# Fitting a nanobody to an ImmA/IrrE family metallo-endopeptidase

A phenylalanine on a helix near the N-terminus is the landmark of our site, an aromatic ring with both aliphatic and polar neighbours. It belongs to the target, an ImmA/IrrE family metallo-endopeptidase from Vibrionaceae.

Target sequence: MNSKQLSDFQIVASYMSGSVPINLNGLCKDLGIELCVKPLNSEISGELERKPDGSFRINVNELHHVNRRNFTVGHEIGHFILHRDLIGDGVDDTKMYRSENVGKYFNQNIKPIHEREANSFAASMLMPRDTLKNYHTITQDLSELASKFQVSKAAMQYRLEDLGLPFNL

Starting nanobody (VHH): QLQLVESGGGLVQAGGSMRLSCAASGTDSIYYMGWHRQAPGKQRELVAKIYSDLTMYDDSVKGRFTISRDNTKNTVYLQMNSLKVEDTAVYYCAATLNKRPDEVYWGQGTQVTVSS

Computed backbone of the complex, before any changes:
């Protein structure tokens, strides 16, 4: 782990201590990541790529709902923080699940464990535990919580179950 | 005047498990906490870092060590499983304060010795 990764972790943590929804545009800017919303193949939610100058870009699929795009951005930030040394040419596919053999493409260093780590990172970043617990004391309605944090109901349900928090559909 | 007190170190056989604890005391608000280690003749290296439940691990311990934090007690834990002789080191608790996020505060360390 290098000193740059530690500094970037501190930047992420500073956004998590603020309000929700997390300011993903500001966060990407502070991390030096170009964030682009553009059409992608319908099977691709997003990607993290290294640009020729060595900096990084996140592309997210404009065809997906904004709440899904937000989780995708969190997922790619997770790869940036945790796995950036594995990413050389931007072949990452954030579809959950074809990861270990992502079409047997050129980047064989990305494995299912890395996808799980990126998802866990995104969930923790977008739905910070203490902030979510505080809002949960006000409402246990899944739709209201998902809307407040600007994530999908599926993502919020998974997070609440992971934290052991009851909820109403 | 942040004080960090580590506990839980000692001698363990390779393949075994051990849990370290670090209690933070003081009036200052803690930003994030972590564990570092220093083997004889080597530099201190990061083992794991945590903010809320967001975690980061050194590759050498990923899958074997788990960092967790109890915010109500300002206590951080390191669960170490599948210990190897190479994990032998003094383990230091680290914390940063909200007011001074660029300064790291250290505990006095706890010895972990893994025997084959």
């Amino acid at each position: 782990m290098n000193s740059k990764q530690l500094s970037d972790f501190q930047i992420v943590a500073s956004y998590m201590s603020g309000s929700v929804p997390i300011n993903l545009n500001g966060l990407c800017k502070d991390l030096g990541i170009e964030l682009c919303v553009k059409p992608l193949n319908s099977e691709i939610s997003g990607e993290l790529e290294r640009k020729p100058d060595g900096s990084f870009r996140i592309n997210v699929n404009e065809l997906h709902h904004v709440n899904r795009r937000n989780f995708t951005v969190g997922h790619e930030i997770g790869h940036f923080i945790l796995h950036r040394d594995l990413i050389g040419d931007g072949v990452d596919d954030t579809k959950m699940y074809r990861s270990e053999n992502v079409g047997k493409y050129f980047n064989q260093n990305i494995k299912p464990i890395h996808e799980r780590e990126a998802n866990s990172f995104a969930a923790s970043m977008l739905m910070p535990r203490d902030t979510l617990k505080n809002y949960h004391t006000i409402t246990q309605d899944l739709s209201e919580l998902a809307s407040k944090f600007q994530v999908s109901k599926a993502a919020m349900q998974y997070r609440l179950e992971d934290l052991g928090l009851p909820f109403n559909l | 005047q942040l004080q960090l007190v580590e506990s839980g170190g000692g001698l363990v056989q390779a393949g075994g498990s051990m849990r370290l604890s670090c209690a933070a005391s003081g009036t200052d608000s803690i930003y994030y906490m972590g564990w570092h280690r220093q083997a004889p003749g080597k530099q201190r290296e990061l083992v794991a870092k945590i903010y809320s439940d967001l975690t980061m691990y050194d590759d050498s311990v990923k899958g074997r060590f788990t960092i967790s934090r109890d915010n109500t007690k300002n206590t951080v834990y390191l669960q170490m499983n599948s210990l190897k002789v190479e994990d032998t080191a003094v383990y230091y608790c680290a914390a940063t304060l909200n007011k001074r996020p660029d300064e790291v505060y250290w505990g006095q360390g706890t010895q972990v010795t893994v025997s084959s």

Numbering runs sequentially along each chain and follows no antibody scheme. Every structure and every shift in binding here is computed, and none has been checked by experiment. Each step is compared with the working design, the best-ranked variant so far.

## CDR1 and the CDR2 loop

We begin with Y31M, whose predicted annotation is affinity-neutral. In the binder's CDR1, an aromatic ring gives way to a flexible thioether. Neither the starting design nor this variant can be placed reliably on the target, so we have no contacts to compare. The start remains the working design.

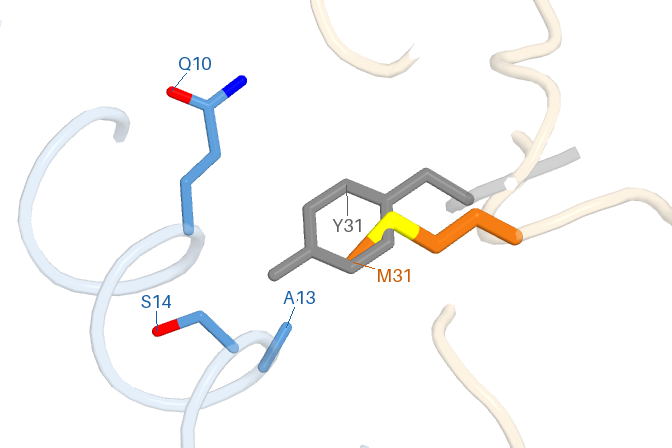
Y31M beside target Gln10, Ala13 and Ser14, with the old side chain gray, the new one orange and target residues blue. Throughout, dashed lines are the polar contacts of just the one model drawn; the text follows the consensus of the predictions, so the two can differ.

The L54W replacement in CDR2 is predicted to reduce affinity for the target. Tryptophan is hydrophobic like leucine but much bulkier. Size may be the difficulty, though without a trustworthy complex that is only a guess.

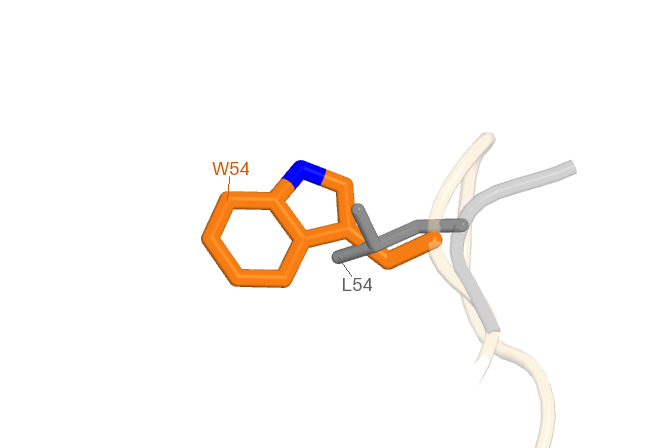
L54W, with the old binder superimposed on the new pose.

When I50W/D53N is introduced, the modelled complex is weaker. The pair adds a large ring to CDR2 and removes a negative charge. The binder's placement stays uncertain, and this step cannot separate the two effects.

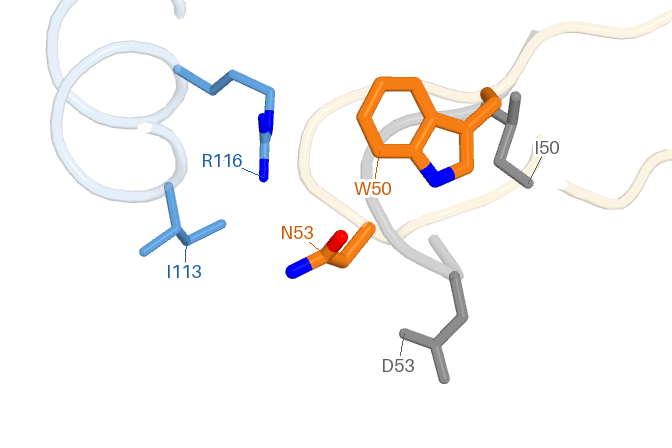
I50W/D53N with target Ile113 and Arg116, the old binder overlaid on the new pose.

Binding-wise, the L54Q variant is predicted to be impaired. Glutamine puts a polar amide where leucine offers only hydrocarbon, and again no dependable contacts emerge. Since a larger and a more polar residue both lose, we can infer that binder position 54 prefers a moderately sized hydrophobic side chain.

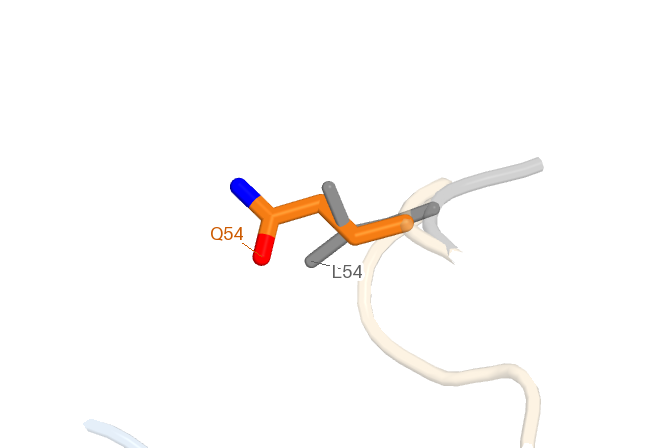
L54Q, with the old binder laid over the new pose.

The I50Y variant, set against the working design, is computed to be a weaker binder. A compact, beta-branched CDR2 residue becomes a phenol. The geometry of the complex is unresolved, so contacts cannot explain the loss.

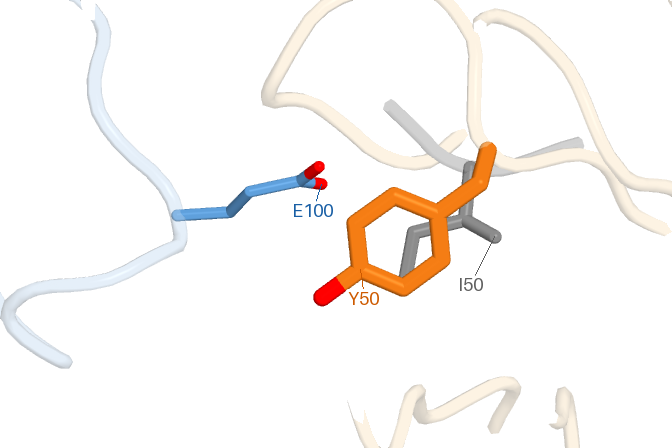
I50Y with target Glu100, the old binder superimposed on the new pose.

After S52E, the binder is expected to hold the target about as tightly as the working design does. Ser52 has no assignable partners, whereas the new CDR2 glutamate rests against target Pro128, Arg129 and Asp130 and hydrogen-bonds to the backbone of the latter two. It also lies near the negative charge of Asp130, and that repulsion may offset the hydrogen bonds. Serine stays.

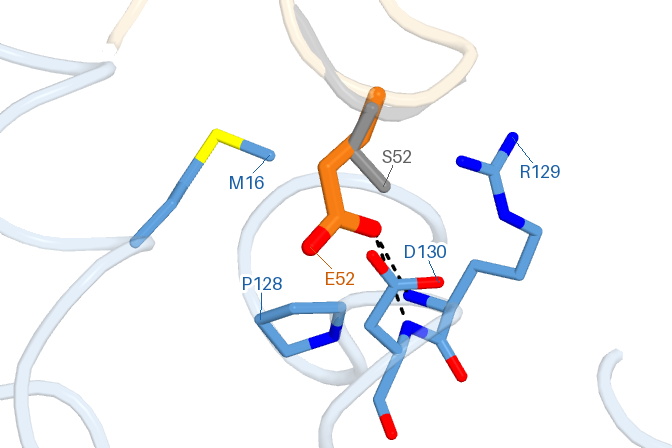
S52E with target Met16, Pro128, Arg129 and Asp130.

For D53K, the predicted annotation is affinity-reducing. This reverses a charge in CDR2, and neither version yields a reliable complex. Both variants that remove the binder's Asp53 lose ground, which suggests that its carboxylate is useful.

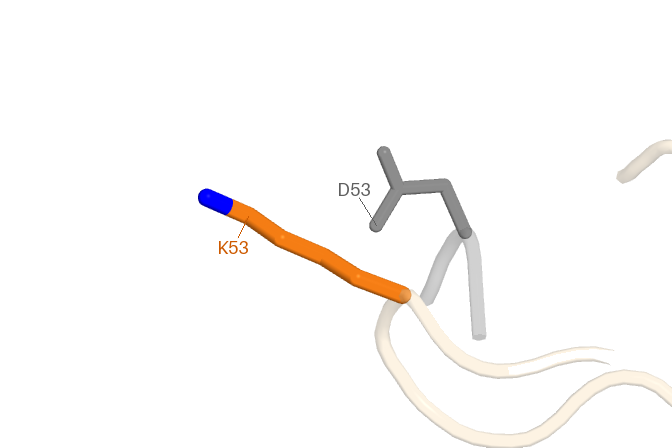
D53K, with the old binder overlaid on the new pose.

The Y31V/Y51L double replacement lowers predicted affinity. A tyrosine in CDR1 and another in CDR2 become smaller aliphatic residues, each giving up a ring and a hydroxyl. The contacts are uncertain, and neither change can be blamed alone.

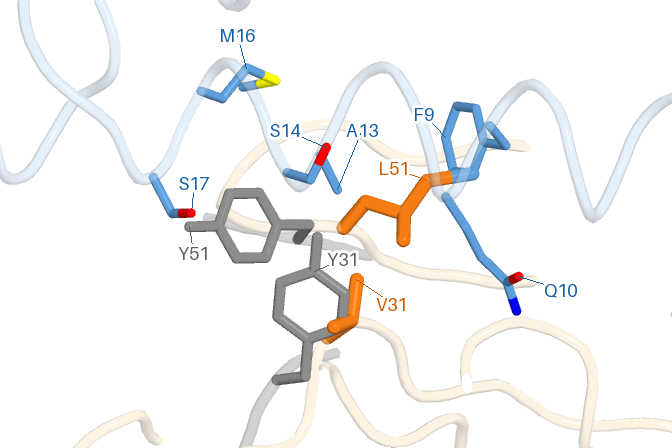
Y31V/Y51L with target Phe9, Gln10, Ala13, Ser14, Met16 and Ser17.

When M56T/Y57F is introduced, the computed complex is weaker. Further along CDR2, position 56 becomes shorter and more polar, while position 57 loses its hydroxyl. No settled binding mode tells us which matters.

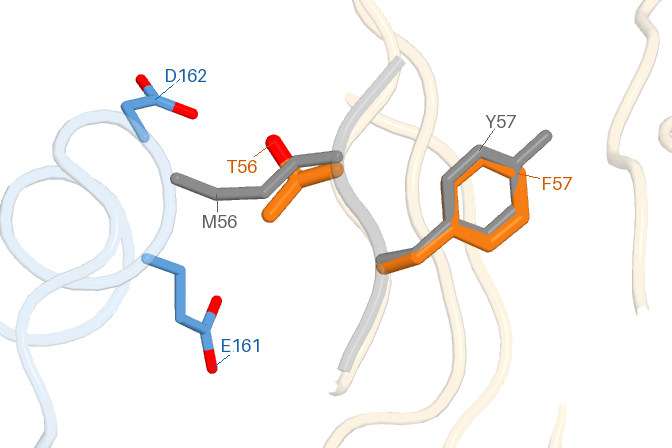
M56T/Y57F with target Glu161 and Asp162, the old binder laid over the new pose.

In predicted binding, the I50W variant is impaired. Tryptophan is thus unfavorable even without D53N beside it. We still lack contacts, but tyrosine also loses here, so the binder's Ile50 may occupy a space unsuited to rings. The working design is still the start.

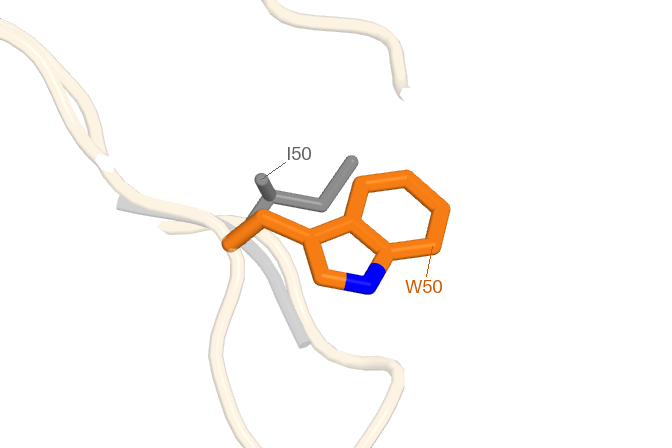
I50W, with the old binder superimposed on the new pose.

## CDR2 and the target's N-terminal helix

The M56L variant, set against the working design, is predicted to be a stronger binder. With methionine the complex is ill-defined, but with leucine it takes a definite shape, and Leu56 nestles against target Met1, Gln5, Leu6 and Phe9. A branched, less flexible side chain plausibly fits this largely hydrophobic patch better. M56L is carried forward.

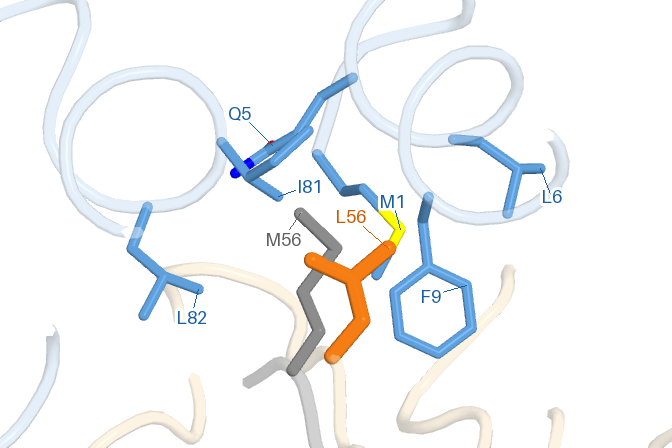
M56L with target Met1, Gln5, Leu6, Phe9, Ile81 and Leu82.

After L56W, the binder is expected to hold the target far more loosely than the working design does. Leucine's fit against target Met1, Gln5, Leu6 and Phe9 gives way to a complex that can no longer be modelled with confidence. The indole is probably too large for the patch, and Leu56 stays.

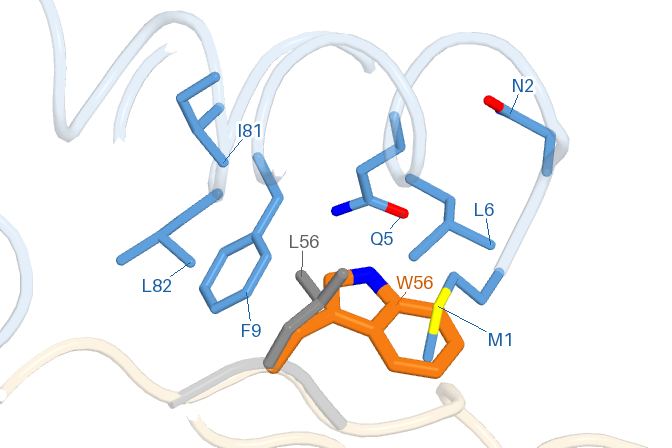
L56W overlaid on the earlier pose, with target Met1, Asn2, Gln5, Leu6, Phe9, Ile81 and Leu82.

For Y51I/Y57W, the predicted annotation is strongly affinity-reducing. In the working design, Tyr51 lies against target Ala13, Met16 and Ser17 and hydrogen-bonds to the Ser17 backbone, while Tyr57 only grazes target Met1. The variant has no dependable placement. Isoleucine can supply neither the ring nor its hydroxyl, which is a tempting explanation, but added bulk at position 57 could also contribute. Both tyrosines stay.

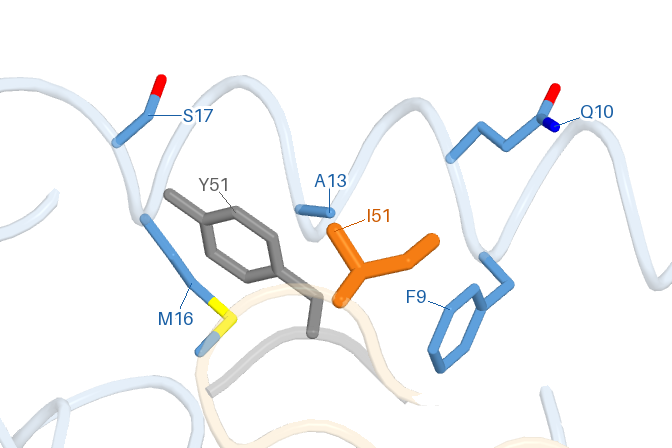
Y51I overlaid on the earlier pose, with target Phe9, Gln10, Ala13, Met16 and Ser17.

## The helix face from Leu6 to Ser17

The K49Y/N98P double replacement greatly enhances predicted affinity. In CDR2, Lys49 already touches target Leu6 and Phe9, and tyrosine meets the same partners with an uncharged ring, probably a better match for them. In CDR3, Asn98 has no persistent contact, whereas Pro98 sits against target Ala13, Ser14 and Ser17 and may also stiffen its loop.

Elsewhere, target Arg129 loses its packing with binder Asp53 and a backbone hydrogen bond with binder Arg69. The pair wins despite those losses, though we cannot divide the credit, and both replacements join the working design.

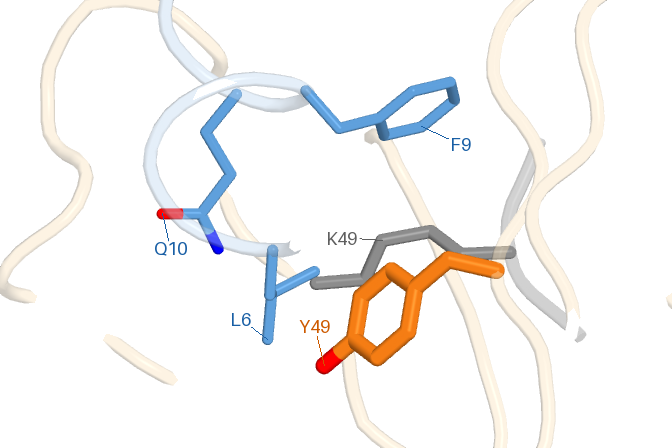
K49Y with target Leu6, Phe9 and Gln10.

When Y32I is introduced, the modelled complex is tighter. Tyr32, in CDR1, touches and hydrogen-bonds to target Gln10. Isoleucine gives up that bond but contacts Phe9 and Ala13 as well as Gln10, and broader nonpolar packing seems to be worth the trade. A salt bridge also appears between the binder's framework Lys62 and target Glu117, and may contribute. Y32I is kept.

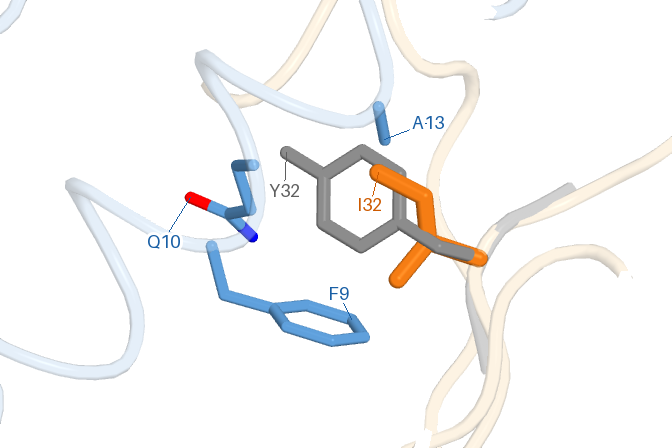
Y32I with target Phe9, Gln10 and Ala13.

## The whole interface

The best design of the series carries Y32I/K49Y/M56L/N98P. It is predicted to bind far better than the start, with a confidently modelled interface.

Final sequence: QLQLVESGGGLVQAGGSMRLSCAASGTDSIYIMGWHRQAPGKQRELVAYIYSDLTLYDDSVKGRFTISRDNTKNTVYLQMNSLKVEDTAVYYCAATLPKRPDEVYWGQGTQVTVSS

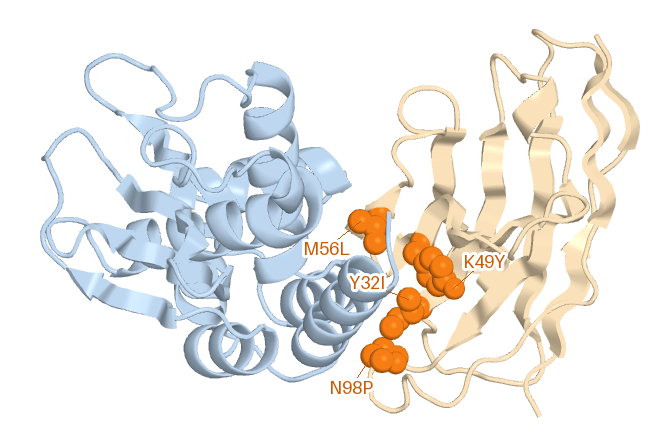
The final complex, with the target pale blue, the binder pale orange and the side chains changed by Y32I/K49Y/M56L/N98P as orange spheres.

The predictions favor a binder that covers the target's N-terminal helix and surrounds Phe9 with well-fitted hydrophobic side chains. That means medium-sized aliphatic residues at binder positions 32, 54 and 56, tyrosines at 49 and 51, and a proline at 98 against target Ala13, Ser14 and Ser17. The evidence for positions 49, 51 and 98 comes only from paired replacements.

Around this core, binder Leu46 covers target Met1, Asn2 and Leu6, and binder Asp58 hydrogen-bonds to the Met1 backbone. Complementary charges also feature in the final model, where binder Asp53 forms salt bridges with target Arg129 and Arg159, and binder Lys62 pairs with target Glu117. Binder Asp59 lies near target Asp85, a possible repulsion that remains untested.

The predictions disfavor aromatic rings at binder position 50, tryptophan at 54 or 56, glutamine at 54, a charge reversal at 53 and, less certainly, loss of the tyrosine at 51. On this surface, a hydrophobic side chain appears to help only when its size and shape suit the space.